The target is 5-formyltetrahydrofolate cyclo-ligase from an unclassified Spiroplasma.

Target sequence: MFDKHLLRKSALKVRLAMVKDDKEQYDQKIINFITNNDDFQKAKIIGLFSPIRGEVNVNLLISFCFNNDKIVGLPRMQDDNSLLFYQITSFDDLVIDNNYNILQPNLQCKMLMTSEINICFLPFLAYDSSGARVGYGKGYYDRTLVDFKNPIIGIGYSWQKTIEEITVDKNDILMHQVITEIGIEKF

Starting minibinder: MLTERQILRKFAPLIRQAGRLGDALLDDVLEDFLEFARREAGPAAPEFARRFSREELLRRARRV

The two are predicted to dock like this:
């Protein structure tokens, strides 16, 4: 298995270098594709993320969910490199984790079982035509979503798609769809 | 071991996007790419390190 470290490092550099106005336009296109996605429209309990390090700004989608009777679960990182999802009802429910400088639900939020989540959106640094992805390297989503039976949808930018297939381990989850600024890919 | 083509195809979209964003970022990404090529050592990997300028690597990335 090849070392993905340098691919991650470069993908992060390129994402952080995106021109602000272009990124804002792309993020709005992506959110529009999500809100028109059939799986999203049917879902009641939505797994999302707090965007960091140039990830697609899903905060507008979170606001949309609040205004459209959808339950939003955001993850807290656990010591065993898994995620627990907690329902938030406003952005005031978020606290900063000093170790990772990421916004997470406070511990007084209601925990959601992973099986209750109807659709899970996740970020990536790279993806391929099989629905494989490269994340930050700790396996948070792979560990958390191993038995997840509902749609897994990646959110990112079209230039993050590799031409050559990404090598996957048997424990690596695959995304069912990817949504970028150019549209929706289903696998 | 990855072939020269496989190595390039993993980085080509990043190389192309970095080229659109500026020479400094492109140089930074190409440094990472060449280190990746060295680590994935196969018959083709040393060729990238020795033979191709920045402009040639970008040109090749645009063609894949």
């Amino acid at each position: 298995m090849f070392d993905k470290h340098l691919l991650r490092k470069s993908a992060l550099k390129v994402r952080l270098a995106m021109v602000k106005d272009d990124k804002e336009q792309y993020d709005q296109k992506i959110i529009n594709f999500i809100t028109n996605n059939d799986d999203f429209q049917k879902a009641k309990i939505i797994g999302l993320f707090s965007p960091i390090r140039g990830e697609v700004n899903v905060n507008l989608l979170i606001s949309f969910c609040f205004n459209n009777d959808k339950i939003v679960g955001l993850p807290r990182m656990q010591d065993d490199n898994s995620l627990l999802f907690y329902q938030i009802t406003s952005f005031d429910d978020l606290v900063i984790d000093n170790n990772y400088n990421i916004l997470q639900p406070n511990l007084q939020c209601k925990m959601l079982m992973t099986s209750e989540i109807n659709i899970c959106f996740l970020p990536f640094l790279a993806y391929d035509s099989s629905g494989a992805r490269v994340g930050y390297g700790k396996g948070y989503y792979d560990r958390t979503l191993v038995d997840f039976k509902n749609p897994i949808i990646g959110i990112g930018y079209s230039w993050q798609k590799t031409i050559e297939e990404i090598t996957v381990d048997k424990n690596d989850i695959l995304m069912h769809q990817v949504i970028t600024e150019i549209g929706i890919e289903k696998f | 071991m990855l072939t020269e083509r496989q190595i390039l195809r993993k980085f080509a979209p990043l190389i192309r996007q970095a080229g659109r964003l500026g020479d400094a970022l492109l140089d930074d990404v190409l440094e990472d790419f060449l280190e990746f090529a060295r680590r994935e050592a196969g018959p083709a990997a040393p060729e990238f390190a020795r033979r191709f300028s920045r402009e040639e690597l970008l040109r090749r990335a645009r063609r894949v």

Nothing here has been measured: all structures and effects on binding are computed predictions.

Can you determine whether binding rises after the binder edits P13K/D32Q? It is predicted to fall sharply. In the parent sequence, Pro13 rests against target Ile163, while Asp32 forms salt bridges with target Lys9 and Lys13 and a hydrogen bond with Ser10. Glutamine lacks the charge for those bridges, but the variant cannot be placed reliably, so either edit could be responsible.

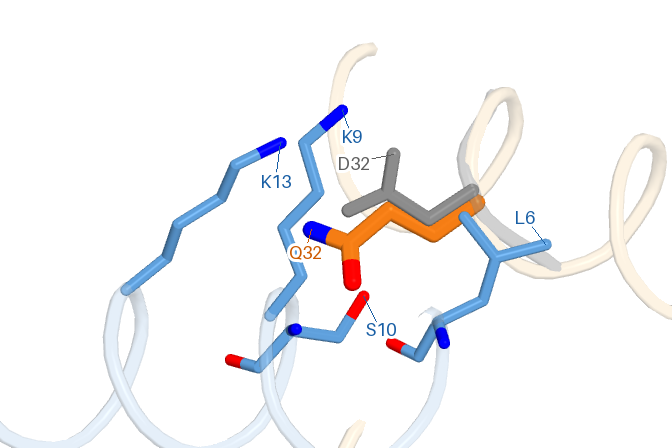
D32Q overlaid on the parent's pose, with the old side chain gray, the new one orange, and target Leu6, Lys9, Ser10 and Lys13 blue. Each close-up shows one of several predicted models, with close polar atoms joined by dashes; some don't hold up in repeat predictions, and the text doesn't count them.

Would you expect D32L/R39E to bind less well than the parent sequence? Yes, weaker binding is expected. Binder Leu32 still touches target Lys9 and Ser10 but makes none of aspartate's polar bonds. At binder position 39, glutamate gives up arginine's salt bridge to target Asp3. Both edits remove complementary charges, a plausible reason for the decline.

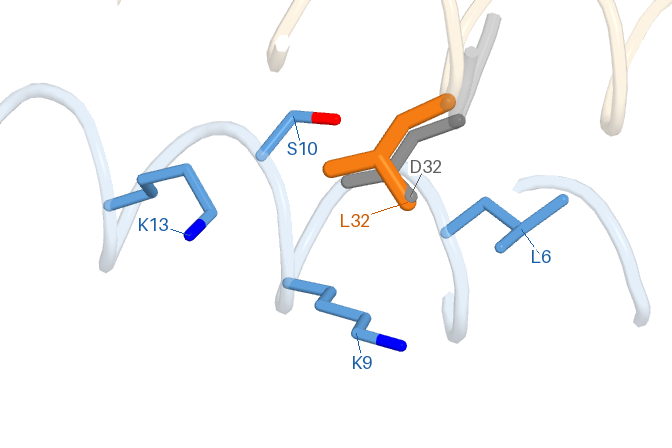
D32L beside target Leu6, Lys9, Ser10 and Lys13.

Does R9M/V29A retain less affinity than the parent sequence? Yes, far less is predicted. Binder Arg9 lies along target Ile163, joined backbone to backbone by a hydrogen bond, and pairs its charge with target Glu164. Binder Val29 only grazes the surface. Losing arginine is the obvious suspect, although the variant has no dependable bound structure to confirm it.

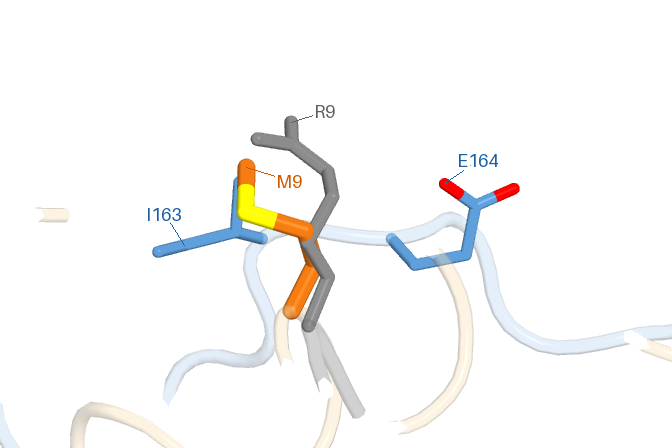
R9M with target Ile163 and Glu164.

After L2M/L25E, does the binder hold on more or less avidly? Much less avidly, the prediction suggests. Binder Met2 gains contact with target Phe2, but where Leu25 nestled against target Lys13, Val14 and Ala17, glutamate merely brushes Ala17. A charged group probably suits this largely nonpolar patch poorly, even with a lysine nearby.

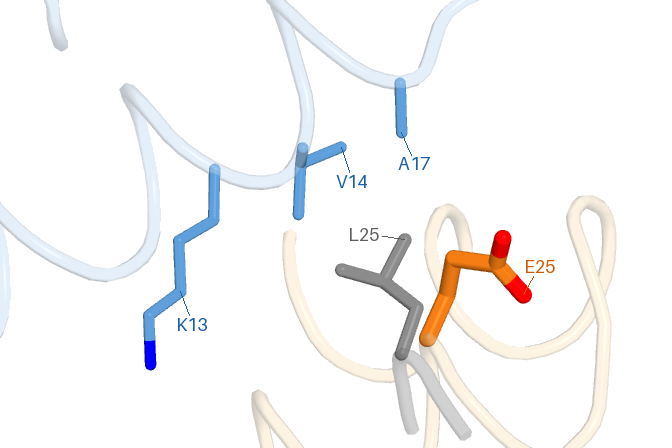
L25E near target Lys13, Val14 and Ala17.

Is Q17W/E35V an improvement in binding? No, it is a large predicted regression. The parent's Gln17 meets target Val14 and Trp159, and its Glu35 leans on target Leu6. More hydrophobic replacements might seem natural for such neighbours, yet no convincing complex emerges, and the cause stays unresolved.

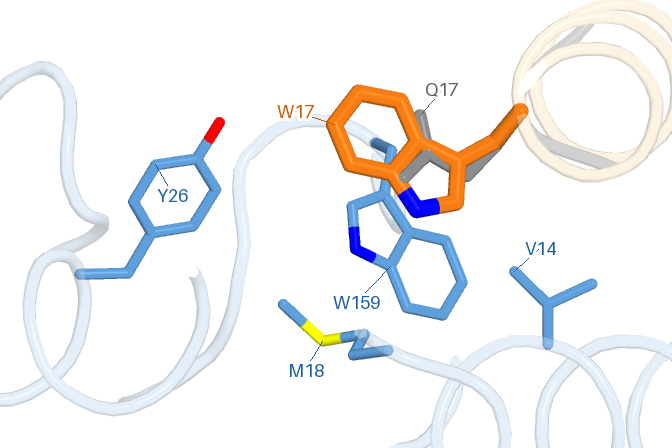
Q17W among target Val14, Met18, Tyr26 and Trp159.

Help me check this one: is F11V/L14M a better binder than the parent sequence? No, it is modelled as a poorer one. Binder Phe11 spans target Leu6 and Leu7, whereas valine reaches only Leu6. Binder Met14 picks up target Leu7 but lets go of Val14. The rearranged packing seems to fit less well, and binder Asp32 also loses its hydrogen bond to target Ser10.

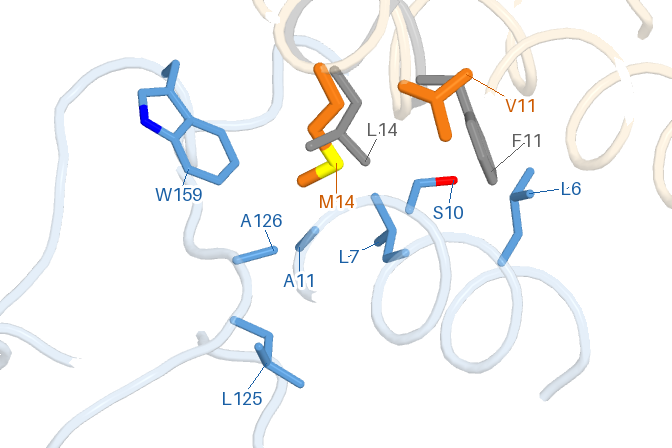
F11V/L14M with target residues including Leu6, Leu7, Ser10, Ala11 and Trp159.

Does binding rise after L14V/E40L? No, it falls in the prediction. Binder Leu14 reaches target Ser10, Ala11, Val14 and Trp159, while the shorter valine keeps only Ser10 and Ala11. Binder position 40 goes from a glancing contact to none that lasts. Lost reach at position 14 is a reasonable inference, though this round does not isolate it.

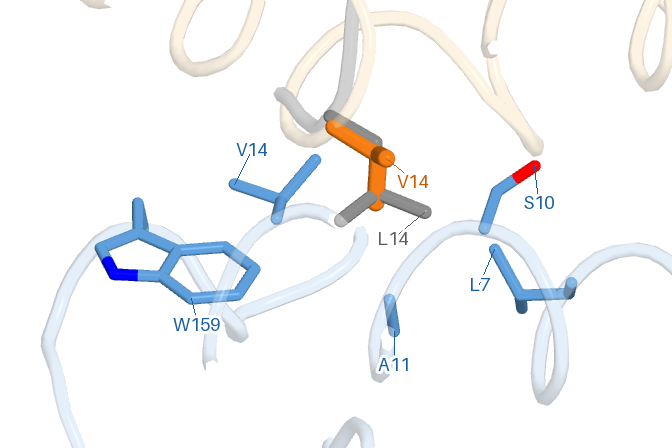
L14V facing target Leu7, Ser10, Ala11, Val14 and Trp159.

Would you anticipate weaker binding from L25M/E35D? Yes, much weaker binding is predicted. Binder Met25 keeps target Lys13 and Val14 but misses Ala17, and shortening binder Glu35 to aspartate leaves it scarcely touching target Leu6. These modest contact changes do not fully explain so large a drop.

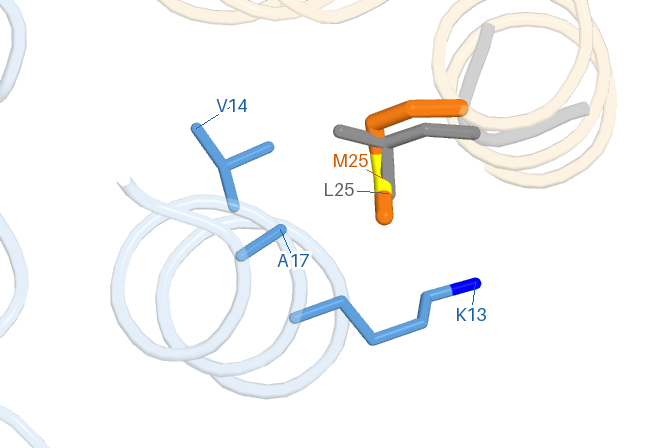
L25M beside target Lys13, Val14 and Ala17.

Does L2A/K10N retain less affinity than the parent sequence? No, its computed affinity is about the same. Binder position 2 has no lasting contact either way. Binder Asn10 still lies against target Phe2 and Glu164, without lysine's hydrogen bond to the backbone of target Glu165, so that bond appears dispensable. The starting design remains the parent sequence.

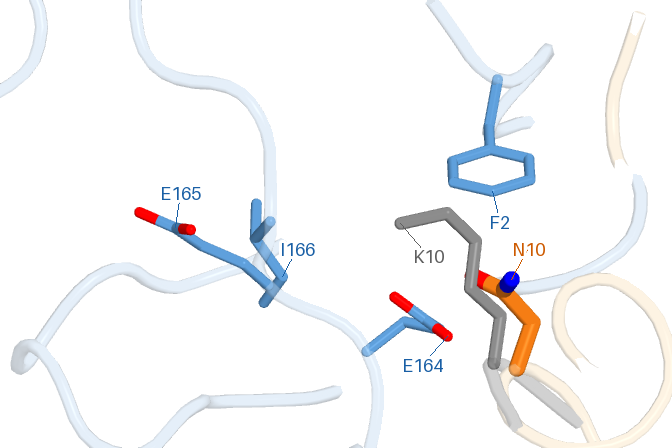
K10N with target Phe2, Glu164, Glu165 and Ile166.

After R9Q/F11Y, is the target bound more or less avidly? Far less avidly, as modelled. Binder Tyr11 preserves the ring's contacts with target Leu6 and Leu7. Binder Gln9, however, only skims target Ile163, lacking both the backbone hydrogen bond and the salt bridge to Glu164. Suspicion again falls on the missing arginine.

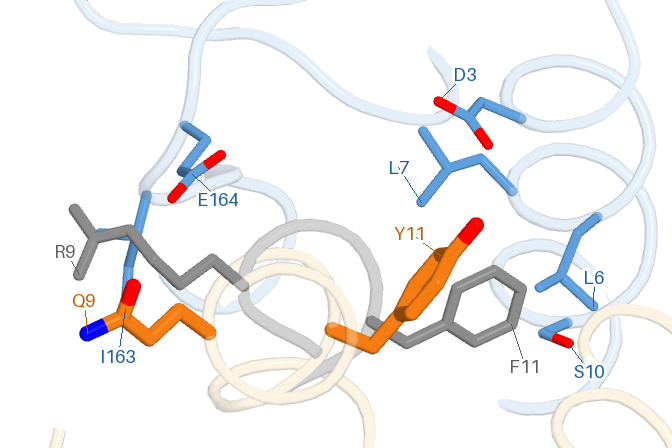
R9Q/F11Y with target Asp3, Leu6, Leu7, Ser10, Ile163 and Glu164.

Does A41G/V64L improve binding? Yes, an improvement is predicted, and this becomes the parent sequence. Binder position 41 has no stable contact before or after, and Leu64 touches target Ile163 more lightly than valine did, so the edited sites do not explain the gain. Elsewhere, binder Lys10 trades packing for a salt bridge with target Glu164, and binder Leu21 reaches target Met18. A small shift in seating may be at work.

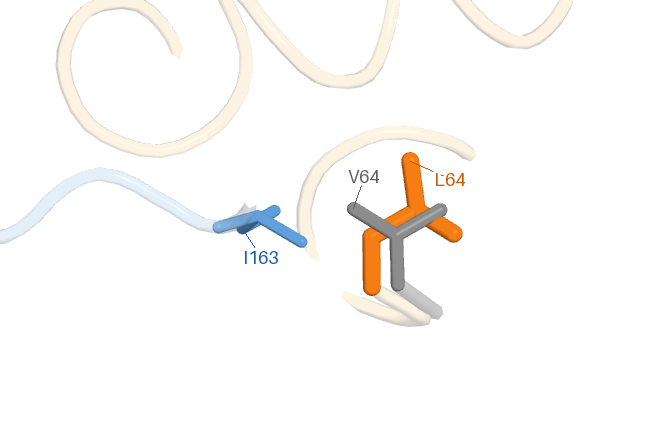
V64L next to target Ile163.

Check this with me: is F11L/L21E a better binder than the new parent sequence? No, it is predicted to be far poorer. Like valine earlier, leucine at binder position 11 loses target Leu7. Binder Glu21 keeps target Met18 and hydrogen bonds to the backbone of Val19, but abandons Ala17. The new bond apparently cannot make up for the lost nonpolar packing.

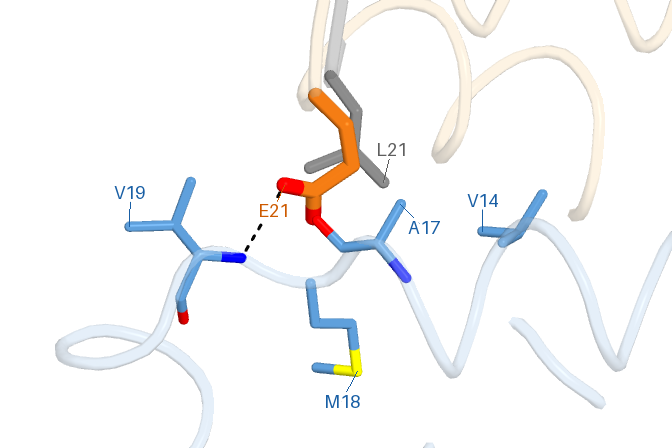
L21E near target Val14, Ala17, Met18 and Val19.

Can you tell whether binding rises after Q17L/L21E? It drops steeply in the calculation. In the parent sequence, Gln17 covers target Val14 and Trp159, and Leu21 covers target Ala17 and Met18. The variant's placement is too uncertain to read contacts from. Glu21 is common to this setback and the previous one, but has not been tried alone.

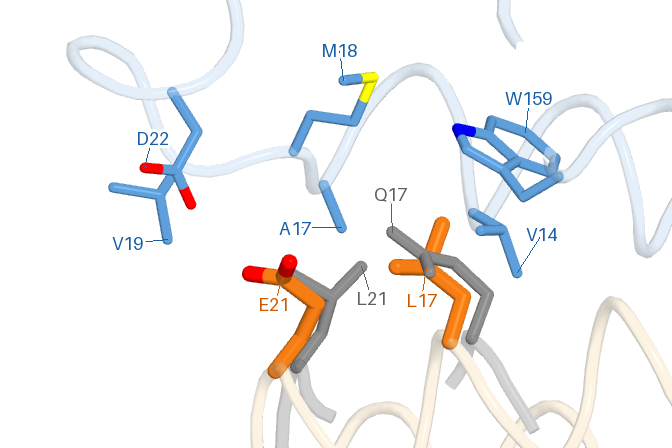
Q17L/L21E with target Val14, Ala17, Met18, Val19, Asp22 and Trp159.

Should we expect L14F/R39H to bind less well than the parent sequence? Yes, weaker binding is expected. Phenylalanine at binder position 14 keeps target Ala11 and Trp159 while exchanging Ser10 for Leu7. Binder His39 touches target Phe2 instead of pairing with Asp3 as arginine did. Either the extra bulk or the lost charge could account for the result.

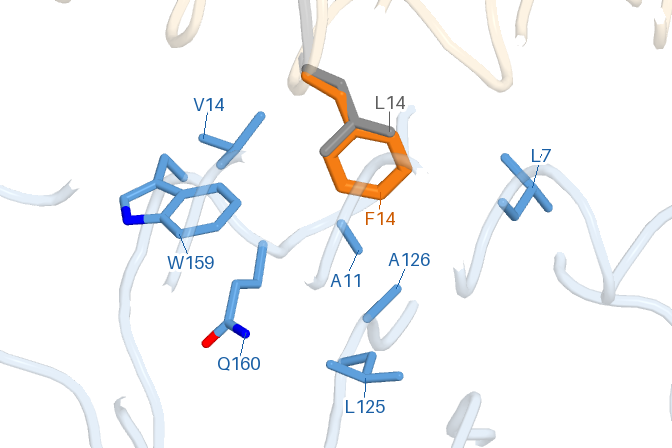
L14F among target residues including Leu7, Ala11, Val14 and Trp159.

Does K10I/E31R retain less affinity than the parent sequence? No, it is predicted to hold more, and both edits are carried forward. Binder Ile10 gives up lysine's salt bridge but fits against target Phe2, Leu7 and Glu164. Nearby, binder Gln6 gains a hydrogen bond to target Glu164, and binder Arg9 makes its backbone bond to target Ile163. Binder position 31 has no steady contact either way, so better nonpolar packing at position 10 is the likelier explanation, though unproven.

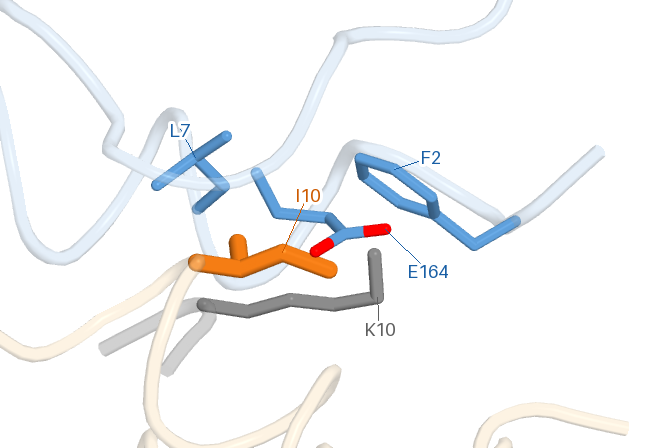
K10I with target Phe2, Leu7 and Glu164.

After L2M/E55D, does the binder grip more or less avidly? Apparently neither: modelled binding is about unchanged, and the parent sequence stays. Methionine at binder position 2 touches target Phe2 as leucine now does, and position 55 stays off the interface. This tolerance suggests that L25E caused the earlier loss with L2M/L25E.

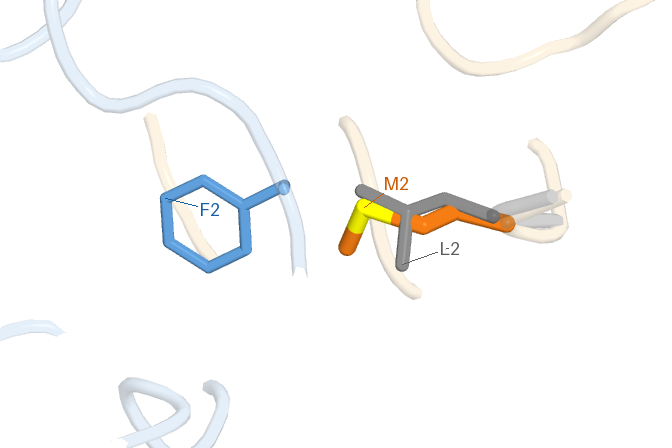
L2M beside target Phe2.

Does R9W/E40P represent an improvement? No, the prediction is a severe regression. Binder Trp9 still touches target Ile163 but loses arginine's hydrogen bonds there and its salt bridge to Glu164. The parent's Glu40 contacts target Phe2 and hydrogen bonds to the backbone of Asp3. Proline does neither, and may also disturb the binder's second helix.

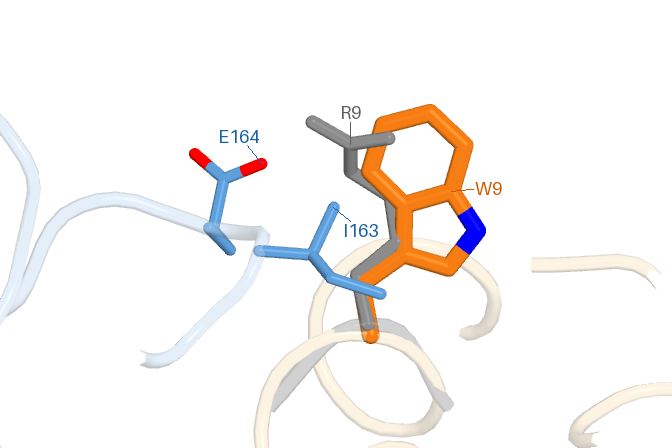
R9W with target Ile163 and Glu164.

The best design overall carries K10I/E31R/A41G/V64L. Its interface is modelled with confidence, and it is predicted to bind far better than the start.

Final sequence: MLTERQILRIFAPLIRQAGRLGDALLDDVLRDFLEFARREGGPAAPEFARRFSREELLRRARRL

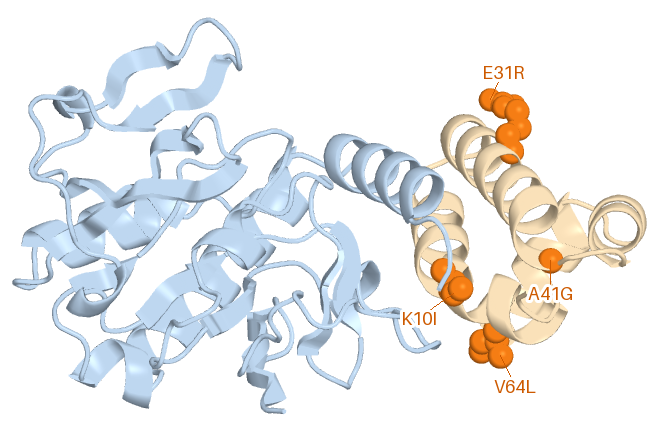
The final complex, with the target pale blue, the binder pale orange and the side chains that differ from the start as orange spheres.

So what does this target want from a binder? The predictions favor a nonpolar face made of binder Ile10, Phe11, Leu14, Leu21 and Leu25, covering target Phe2, the helix from Leu6 to Ala17, and Trp159. Around it they favor matched charges, with binder Arg9 at target Glu164 and binder Asp32 at target Lys9 and Lys13. They also favor keeping binder Gln17, Glu35, Arg39 and Glu40, while position 2 looks tolerant.

In the binder, the predictions argue against removing the charges at 9, 32 or 39, putting glutamate at 21 or 25, shrinking Phe11, reshaping Leu14 or Leu25, or making position 17 hydrophobic. Because every round pairs its edits, each of these preferences remains an inference.